Client: The target is a GIY-YIG domain-containing protein.

Target sequence: MNIWYVSIMANKSNSVLYIGCSNNIGERVKEHKFKVFPRSFRAKYNCDKLVYFEEHKSGAEASKRELQMKKWKREWKLNLIKEMNESGSDISMNWNLNFNKLRR

Starting minibinder: SLIEKIFSAYNKIKSASSVEEIEQILKDYFNSLERPTSSSIEDVLEIIDELRIQGENEKAKVALDYLKKNYPEFEDAIKEFLQ

Predicted structure:
């Protein structure tokens, strides 16, 4: 049984927020930090800071939550972030994200 | 890894020689996922954006049409890309 995550990524100033879901949050965070296509629309927003995440028991529940959150007012997203991560800092900074295995 | 899957799919599509080959590459890509999500659709939209940047406009169109046909439930993500 796979744990799924709904996450909020942000740029440096927390002015741009990106909502996503995945069954491998570490790989999703690495994707945002690595920027596979550095000239792409999403890479230009530079949302490489993990400011919030929550666990779900299934991909269906995570996907439903993700879509709900994408419709929220910005204020509601910021309040959710503040409850978990008052400073708005990168939660993943102490995660062991191994970039050495990437092949280009 | 997710990064490797995305880059591999991009390279396969760029090297493809037919519409049918591109469609099969995308079918295999999504079948490799436990489920499609808005995030996984956006990963492919990133591939499409890169194809356009590289001048592969016909291949980008095939890929975009595939998403529209097979993943209409993610219409909002696709519309944001098209802005």
């Amino acid at each position: 049984m796979n744990i799924w995550y709904v996450s909020i990524m942000a740029n440096k100033s927390n002015s741009v927020l990106y909502i996503g879901c995945s069954n491998n949050i570490g790989e999703r965070v690495k994707e945002h930090k690595f920027k596979v296509f550095p000239r792409s629309f999403r890479a230009k927003y530079n949302c490489d800071k993990l400011v919030y995440f929550e666990e779900h028991k299934s991909g269906a529940e995570a996907s439903k939550r993700e879509l709900q959150m994408k419709k929220w007012k910005r204020e509601w997203k910021l309040n959710l972030i503040k409850e978990m991560n008052e400073s708005g800092s990168d939660i993943s900074m102490n995660w062991n994200l191994n970039f050495n295995k990437l092949r280009r | 890894s997710l990064i490797e899957k995305i880059f591999s799919a991009y390279n396969k599509i760029k090297s493809a020689s037919s519409v049918e080959e591109i469609e099969q590459i995308l079918k295999d890509y999504f079948n490799s996922l436990e489920r499609p999500t808005s995030s996984s659709i956006e990963d492919v939209l990133e591939i499409i954006d890169e194809l356009r940047i590289q001048g592969e406009n016909e291949k980008a169109k095939v890929a975009l049409d595939y998403l529209k046909k097979n993943y209409p439930e993610f219409e909002d993500a696709i519309k944001e890309f098209l802005q």

Consultant: The structures and binding effects discussed here, however plausible, are predictions rather than measurements.

Client: Any binding penalty from E4->L/E42->D in the binder?

Consultant: None; the prediction is a bonus, and this variant becomes the parent sequence. In the binder's first helix, E4 only grazes the target, whereas leucine rests against target L102. In its third helix, the shorter D42 keeps the hydrogen bond to target Y18 and the salt bridge to target K70. The added hydrophobic contact may help, but neither mutation can be credited alone.

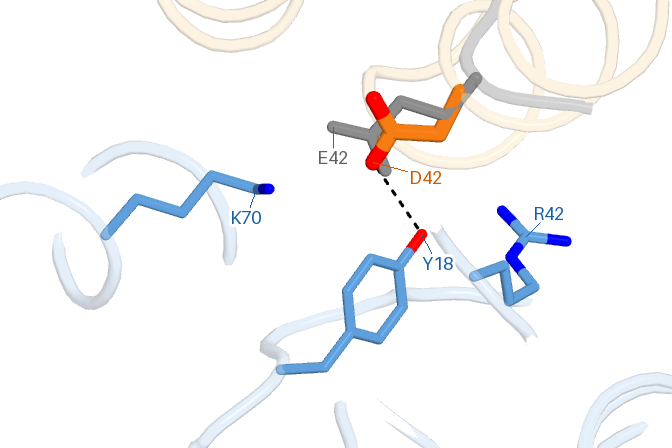
Binder E42->D beside target Y18, R42 and K70, with the old side chain gray, the new one orange and target residues blue. These views use one predicted model apiece and draw its polar contacts as dashes; the text counts only contacts that most of the models share.

Client: Is S39->E/E50->W expected to increase affinity?

Consultant: No; a decrease is expected. Both sit in the third helix. Glutamate gives up serine's hydrogen bond to target E66 and pairs with target R28, while tryptophan adds target R39 to the existing F37 contact. The new contacts don't pay off, perhaps because glutamate crowds a small site near an acidic residue.

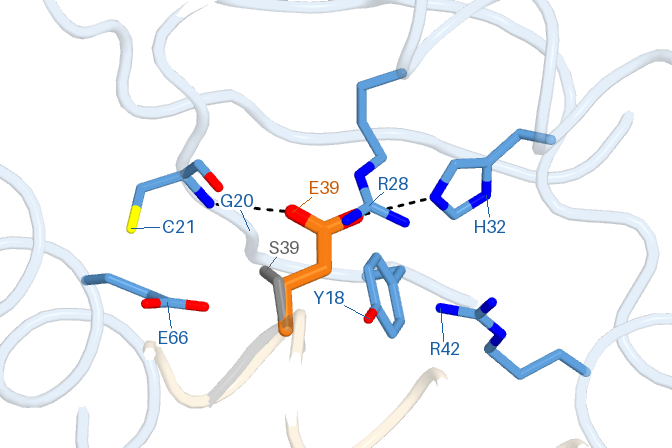
Binder S39->E with target Y18, C21, R28, H32 and E66.

Client: Does the binder bind better with R35->A/D49->I?

Consultant: No, it is predicted to bind far worse. The binder's loop residue R35 lies against target W4, G59 and A60, while alanine scarcely reaches W4. In the third helix, isoleucine still touches target F41 but cannot replace aspartate's hydrogen bond to its backbone. Either loss could be responsible.

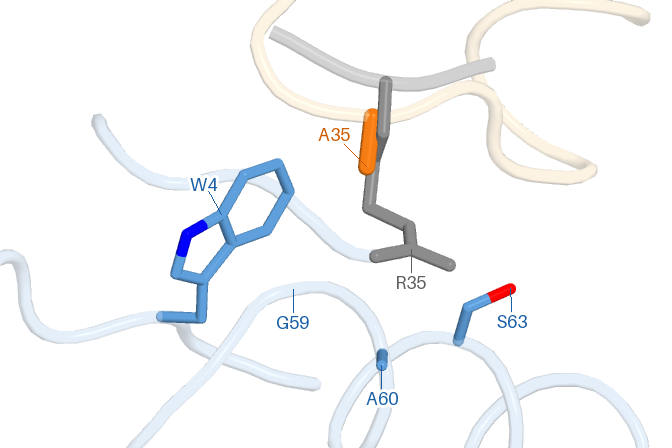
Binder R35->A with target W4, G59, A60 and S63.

Client: Quick question: does F7->H/I47->Y improve binding?

Consultant: No, modelled binding is worse. In the first helix, phenylalanine covers target V36 and F37, while the more polar histidine keeps only F37. In the third, tyrosine presses on that same F37, which isoleucine only brushes. Binder L2 and I3 also lose contacts, suggesting that the first helix sits less snugly.

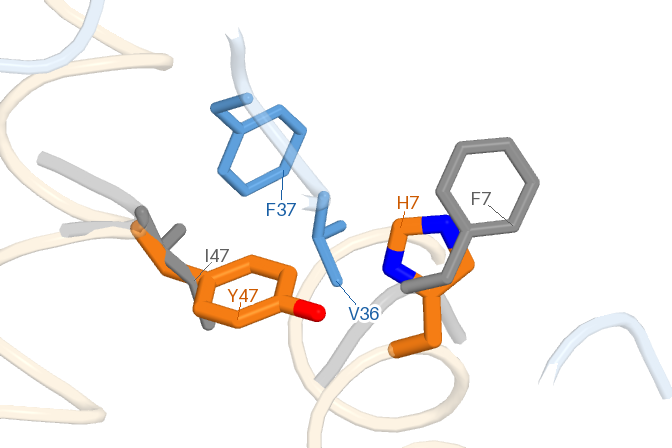
Binder F7->H/I47->Y with target V36 and F37.

Client: I3->V: good idea or bad idea for binding?

Consultant: Neither, really. Predicted binding holds steady, and the parent sequence stays. Binder I3 nestles among target K30, E31, F34, V36 and L102. Valine loses K30 and L102, but apparently preserves enough hydrophobic contact.

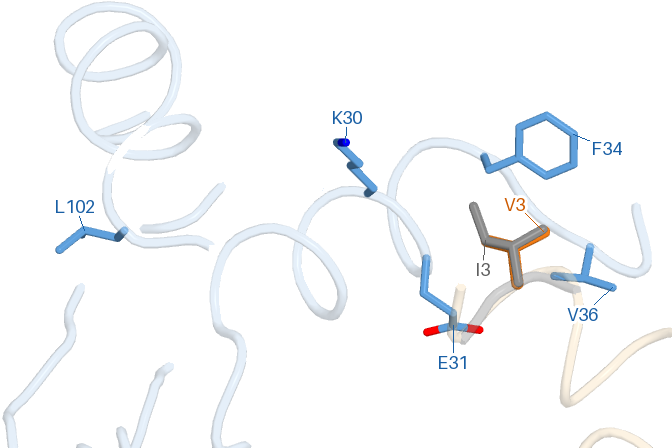
Binder I3->V with target K30, E31, F34, V36 and L102.

Client: Determine whether binding rises after S40->N.

Consultant: No, it stays flat in the prediction. At this third-helix position, both small polar residues merely skim target R28. Neighboring binder S39 trades its hydrogen bonds to target C21 and E66 for one to Y18, so those particular bonds seem replaceable.

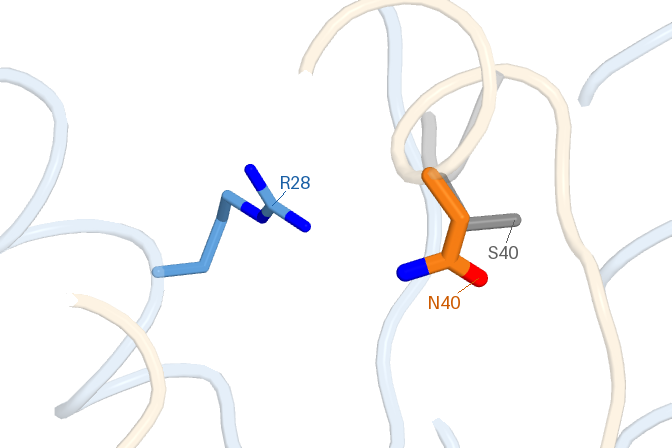
Binder S40->N with target R28.

Client: Any binding penalty from F7->K?

Consultant: None; a gain is predicted, and K7 joins the parent sequence. Lysine drops phenylalanine's contact with target F37, keeps V36 and hydrogen-bonds to the backbone of L102. Binder I47 meanwhile settles against target F37. A flexible carbon chain with a polar tip may suit this spot better than a ring.

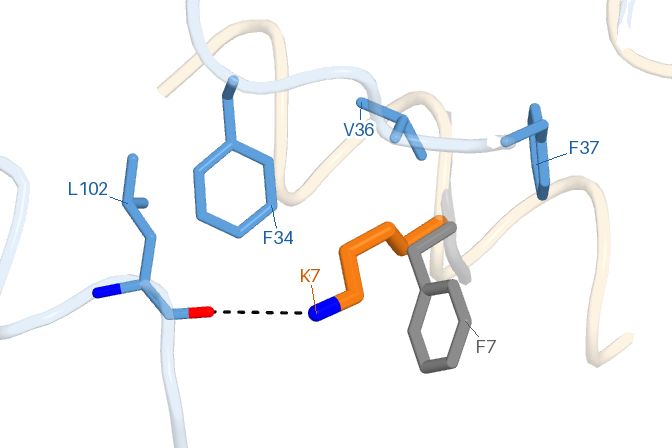
Binder F7->K with target F34, V36, F37 and L102.

Client: Is S38->Q expected to increase affinity?

Consultant: No; a decrease is expected. Binder S38, in the third helix, hydrogen-bonds to target K70. Glutamine spreads across target E66, L67 and K70 without that bond, and may simply be too long to fit comfortably.

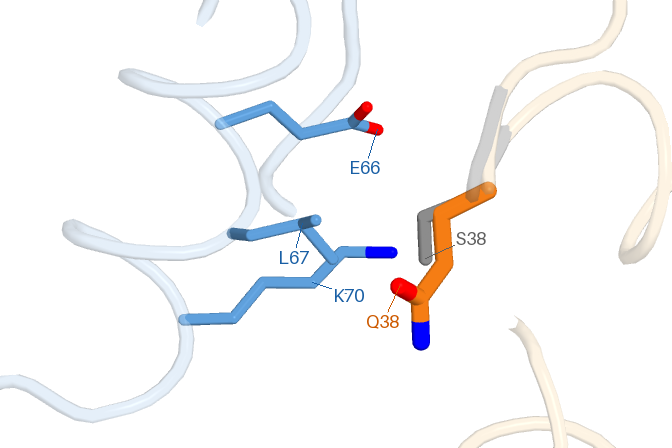
Binder S38->Q with target E66, L67 and K70.

Client: Does the binder bind better with L4->V/S38->K?

Consultant: No, worse, according to the prediction. Valine loses leucine's steady contact with target L102. Lysine replaces serine's hydrogen bond to target K70 with a nearby like charge, and binder D42 loses its salt bridge there. Repulsion and lost packing are both plausible causes.

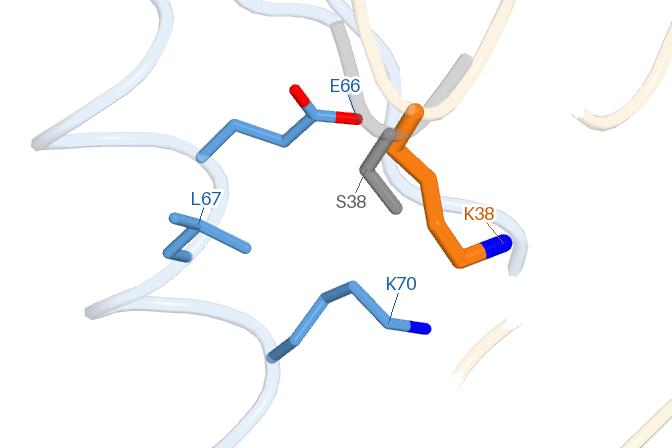
Binder S38->K with target E66, L67 and K70.

Client: Quick question: does I3->V help in the current parent sequence?

Consultant: No, computed binding stays about the same, so isoleucine remains. Valine again loses target K30, but this time holds L102 along with E31, F34 and V36. A slightly smaller hydrophobic residue looks acceptable here.

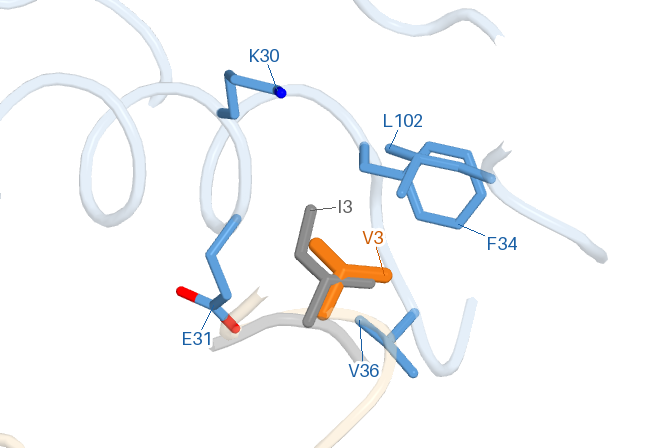
Binder I3->V among target K30, E31, F34, V36 and L102.

Client: D42->Q/D43->Y: good idea or bad idea?

Consultant: Predicted binding drops sharply, which argues against it. In the parent sequence, D42 engages target Y18 and K70, and D43 forms salt bridges with target R28 and R42. The variant cannot be placed reliably on the target, so its contacts are unknown. Removing both negative charges probably deprives this basic patch of its partners.

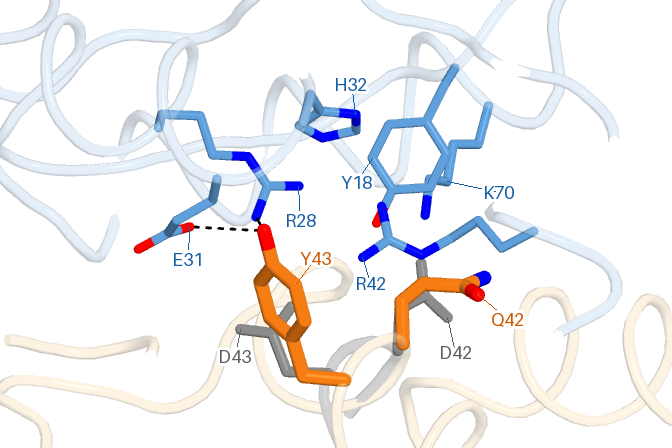
Binder D42->Q/D43->Y with target Y18, R28, R42 and K70.

Client: Determine whether binding rises after I6->M.

Consultant: Yes, it is predicted to rise, and M6 enters the parent sequence. In the first helix, isoleucine touches target E31 and F37, while methionine touches only E31. Binder S38 also loses its hydrogen bond to target K70. The contacts don't explain this gain.

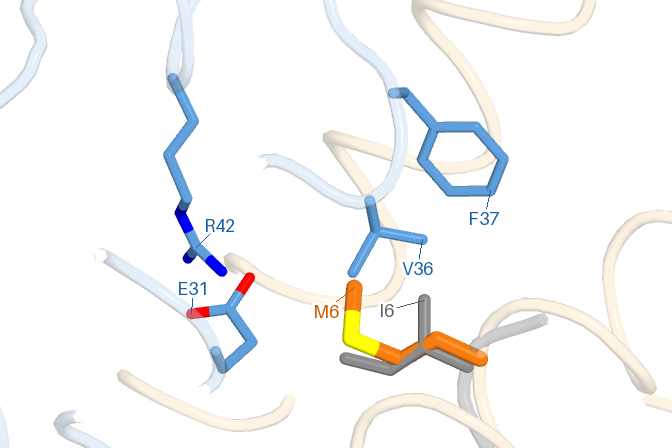
Binder I6->M with target E31, V36, F37 and R42.

Client: Any binding penalty from I3->K?

Consultant: Yes, a penalty is predicted. Of the target patch that isoleucine covers, lysine retains only V36. Since valine is tolerated, the likely trouble is putting a charged residue where a branched hydrophobic one fits.

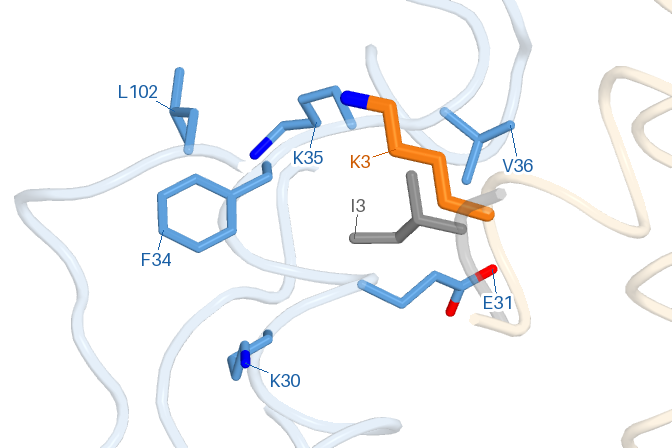
Binder I3->K with target K30, E31, F34, V36 and L102.

Client: Is T37->V expected to increase affinity?

Consultant: No; a large decrease is expected. The binder's loop residue T37 rests on target W4 and C21. Valine makes no lasting contact, and the binder shifts position, losing first-helix contacts with target K30 and E31. The two side chains are similar in size, so threonine's hydroxyl may help shape the loop.

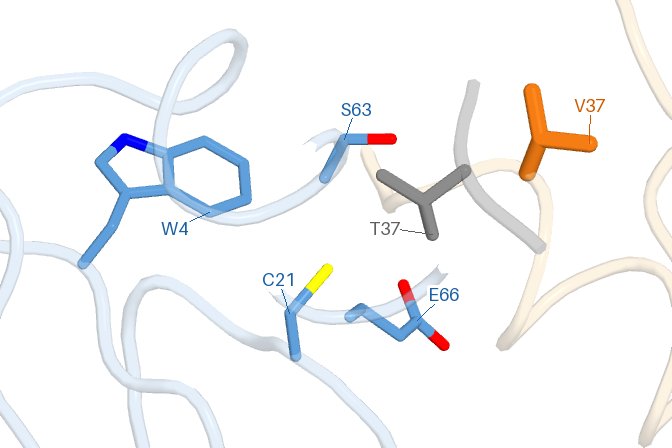
Binder T37->V with target W4, C21, S63 and E66.

Client: Does the binder bind better with D49->Y?

Consultant: No, modelled binding is far worse. Tyrosine leans on target S40 in place of aspartate's hydrogen bond to the F41 backbone, and binder L45 loses touch with target F41 too. The earlier isoleucine variant also lacks that bond, which suggests a short hydrogen-bond acceptor matters here.

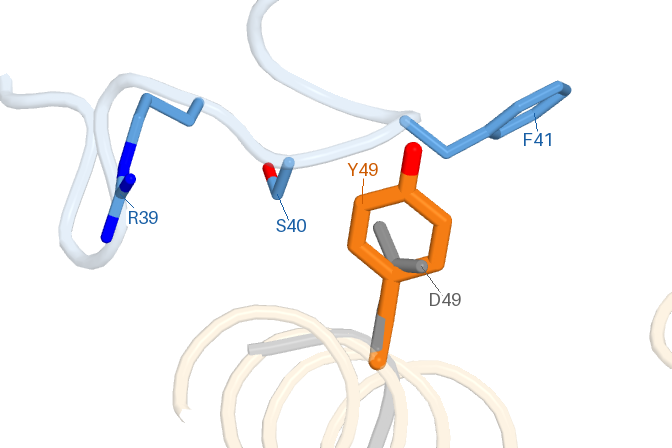
Binder D49->Y with target R39, S40 and F41.

Client: Quick question: does Y10->F improve binding?

Consultant: No, predicted binding is about the same, and tyrosine stays. Either ring reaches from the first helix to target F37, so the hydroxyl appears dispensable.

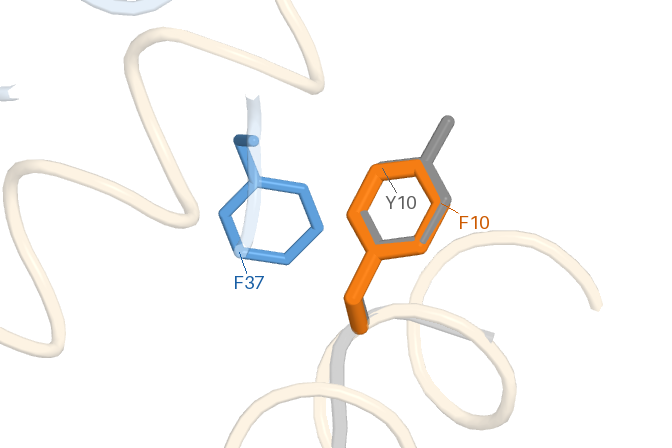
Binder Y10->F with target F37.

Client: S39->F: good idea or bad idea?

Consultant: A bad idea by the prediction, with binding falling steeply. Serine hydrogen-bonds to target E66 and the backbone of target C21. With phenylalanine, no dependable bound arrangement emerges. A bulky ring probably cannot fit, consistent with the decline in the variant carrying glutamate here.

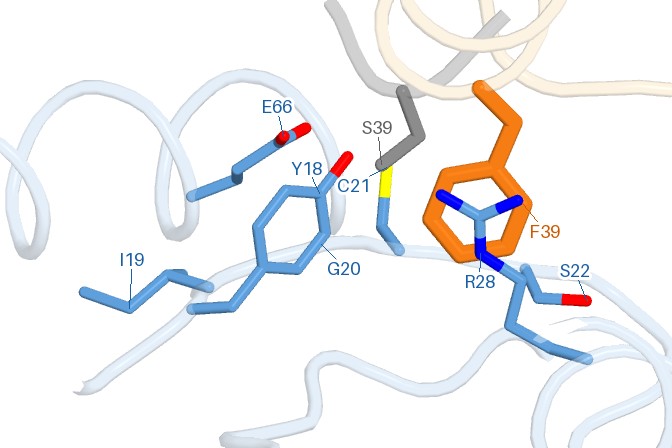
Binder S39->F with target Y18, G20, C21, R28 and E66.

Client: Which variant is best overall?

Consultant: The one carrying E4->L/I6->M/F7->K/E42->D. It is predicted to bind far better than the start, with a confidently modelled interface.

Its sequence: SLILKMKSAYNKIKSASSVEEIEQILKDYFNSLERPTSSSIDDVLEIIDELRIQGENEKAKVALDYLKKNYPEFEDAIKEFLQ

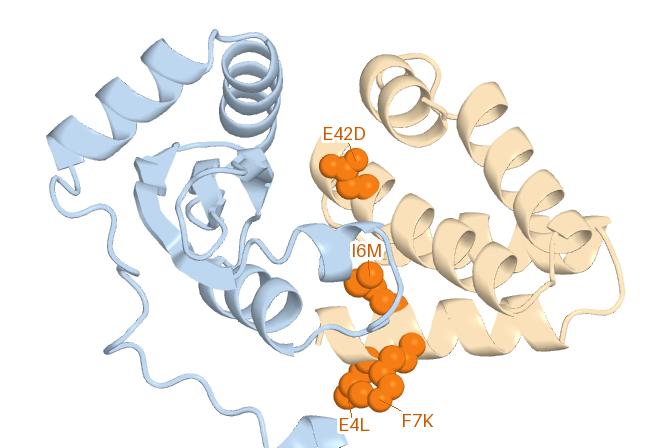
The whole final complex, with the target pale blue, the binder pale orange and side chains that differ from the start as orange spheres.

Client: What does this target want from a binder?

Consultant: The predictions favor an acidic third helix: binder D42 facing target Y18 and K70, D43 paired with target R28 and R42, and D49 bonded to the backbone of target F41. They favor small serines at binder positions 38 and 39, and T37 and probably R35 in the loop over target W4. The evidence for binder positions 35, 42 and 43 comes only from paired mutations.

In the first helix, they favor isoleucine or valine at position 3, probably leucine at 4 against target L102, methionine at 6 and lysine at 7. Tyrosine and phenylalanine serve about equally at 10, against target F37.

They argue against lysine at binder position 3, larger residues at 38 or 39, valine at 37, bulky uncharged residues at 49, and removing both acids at 42 and 43.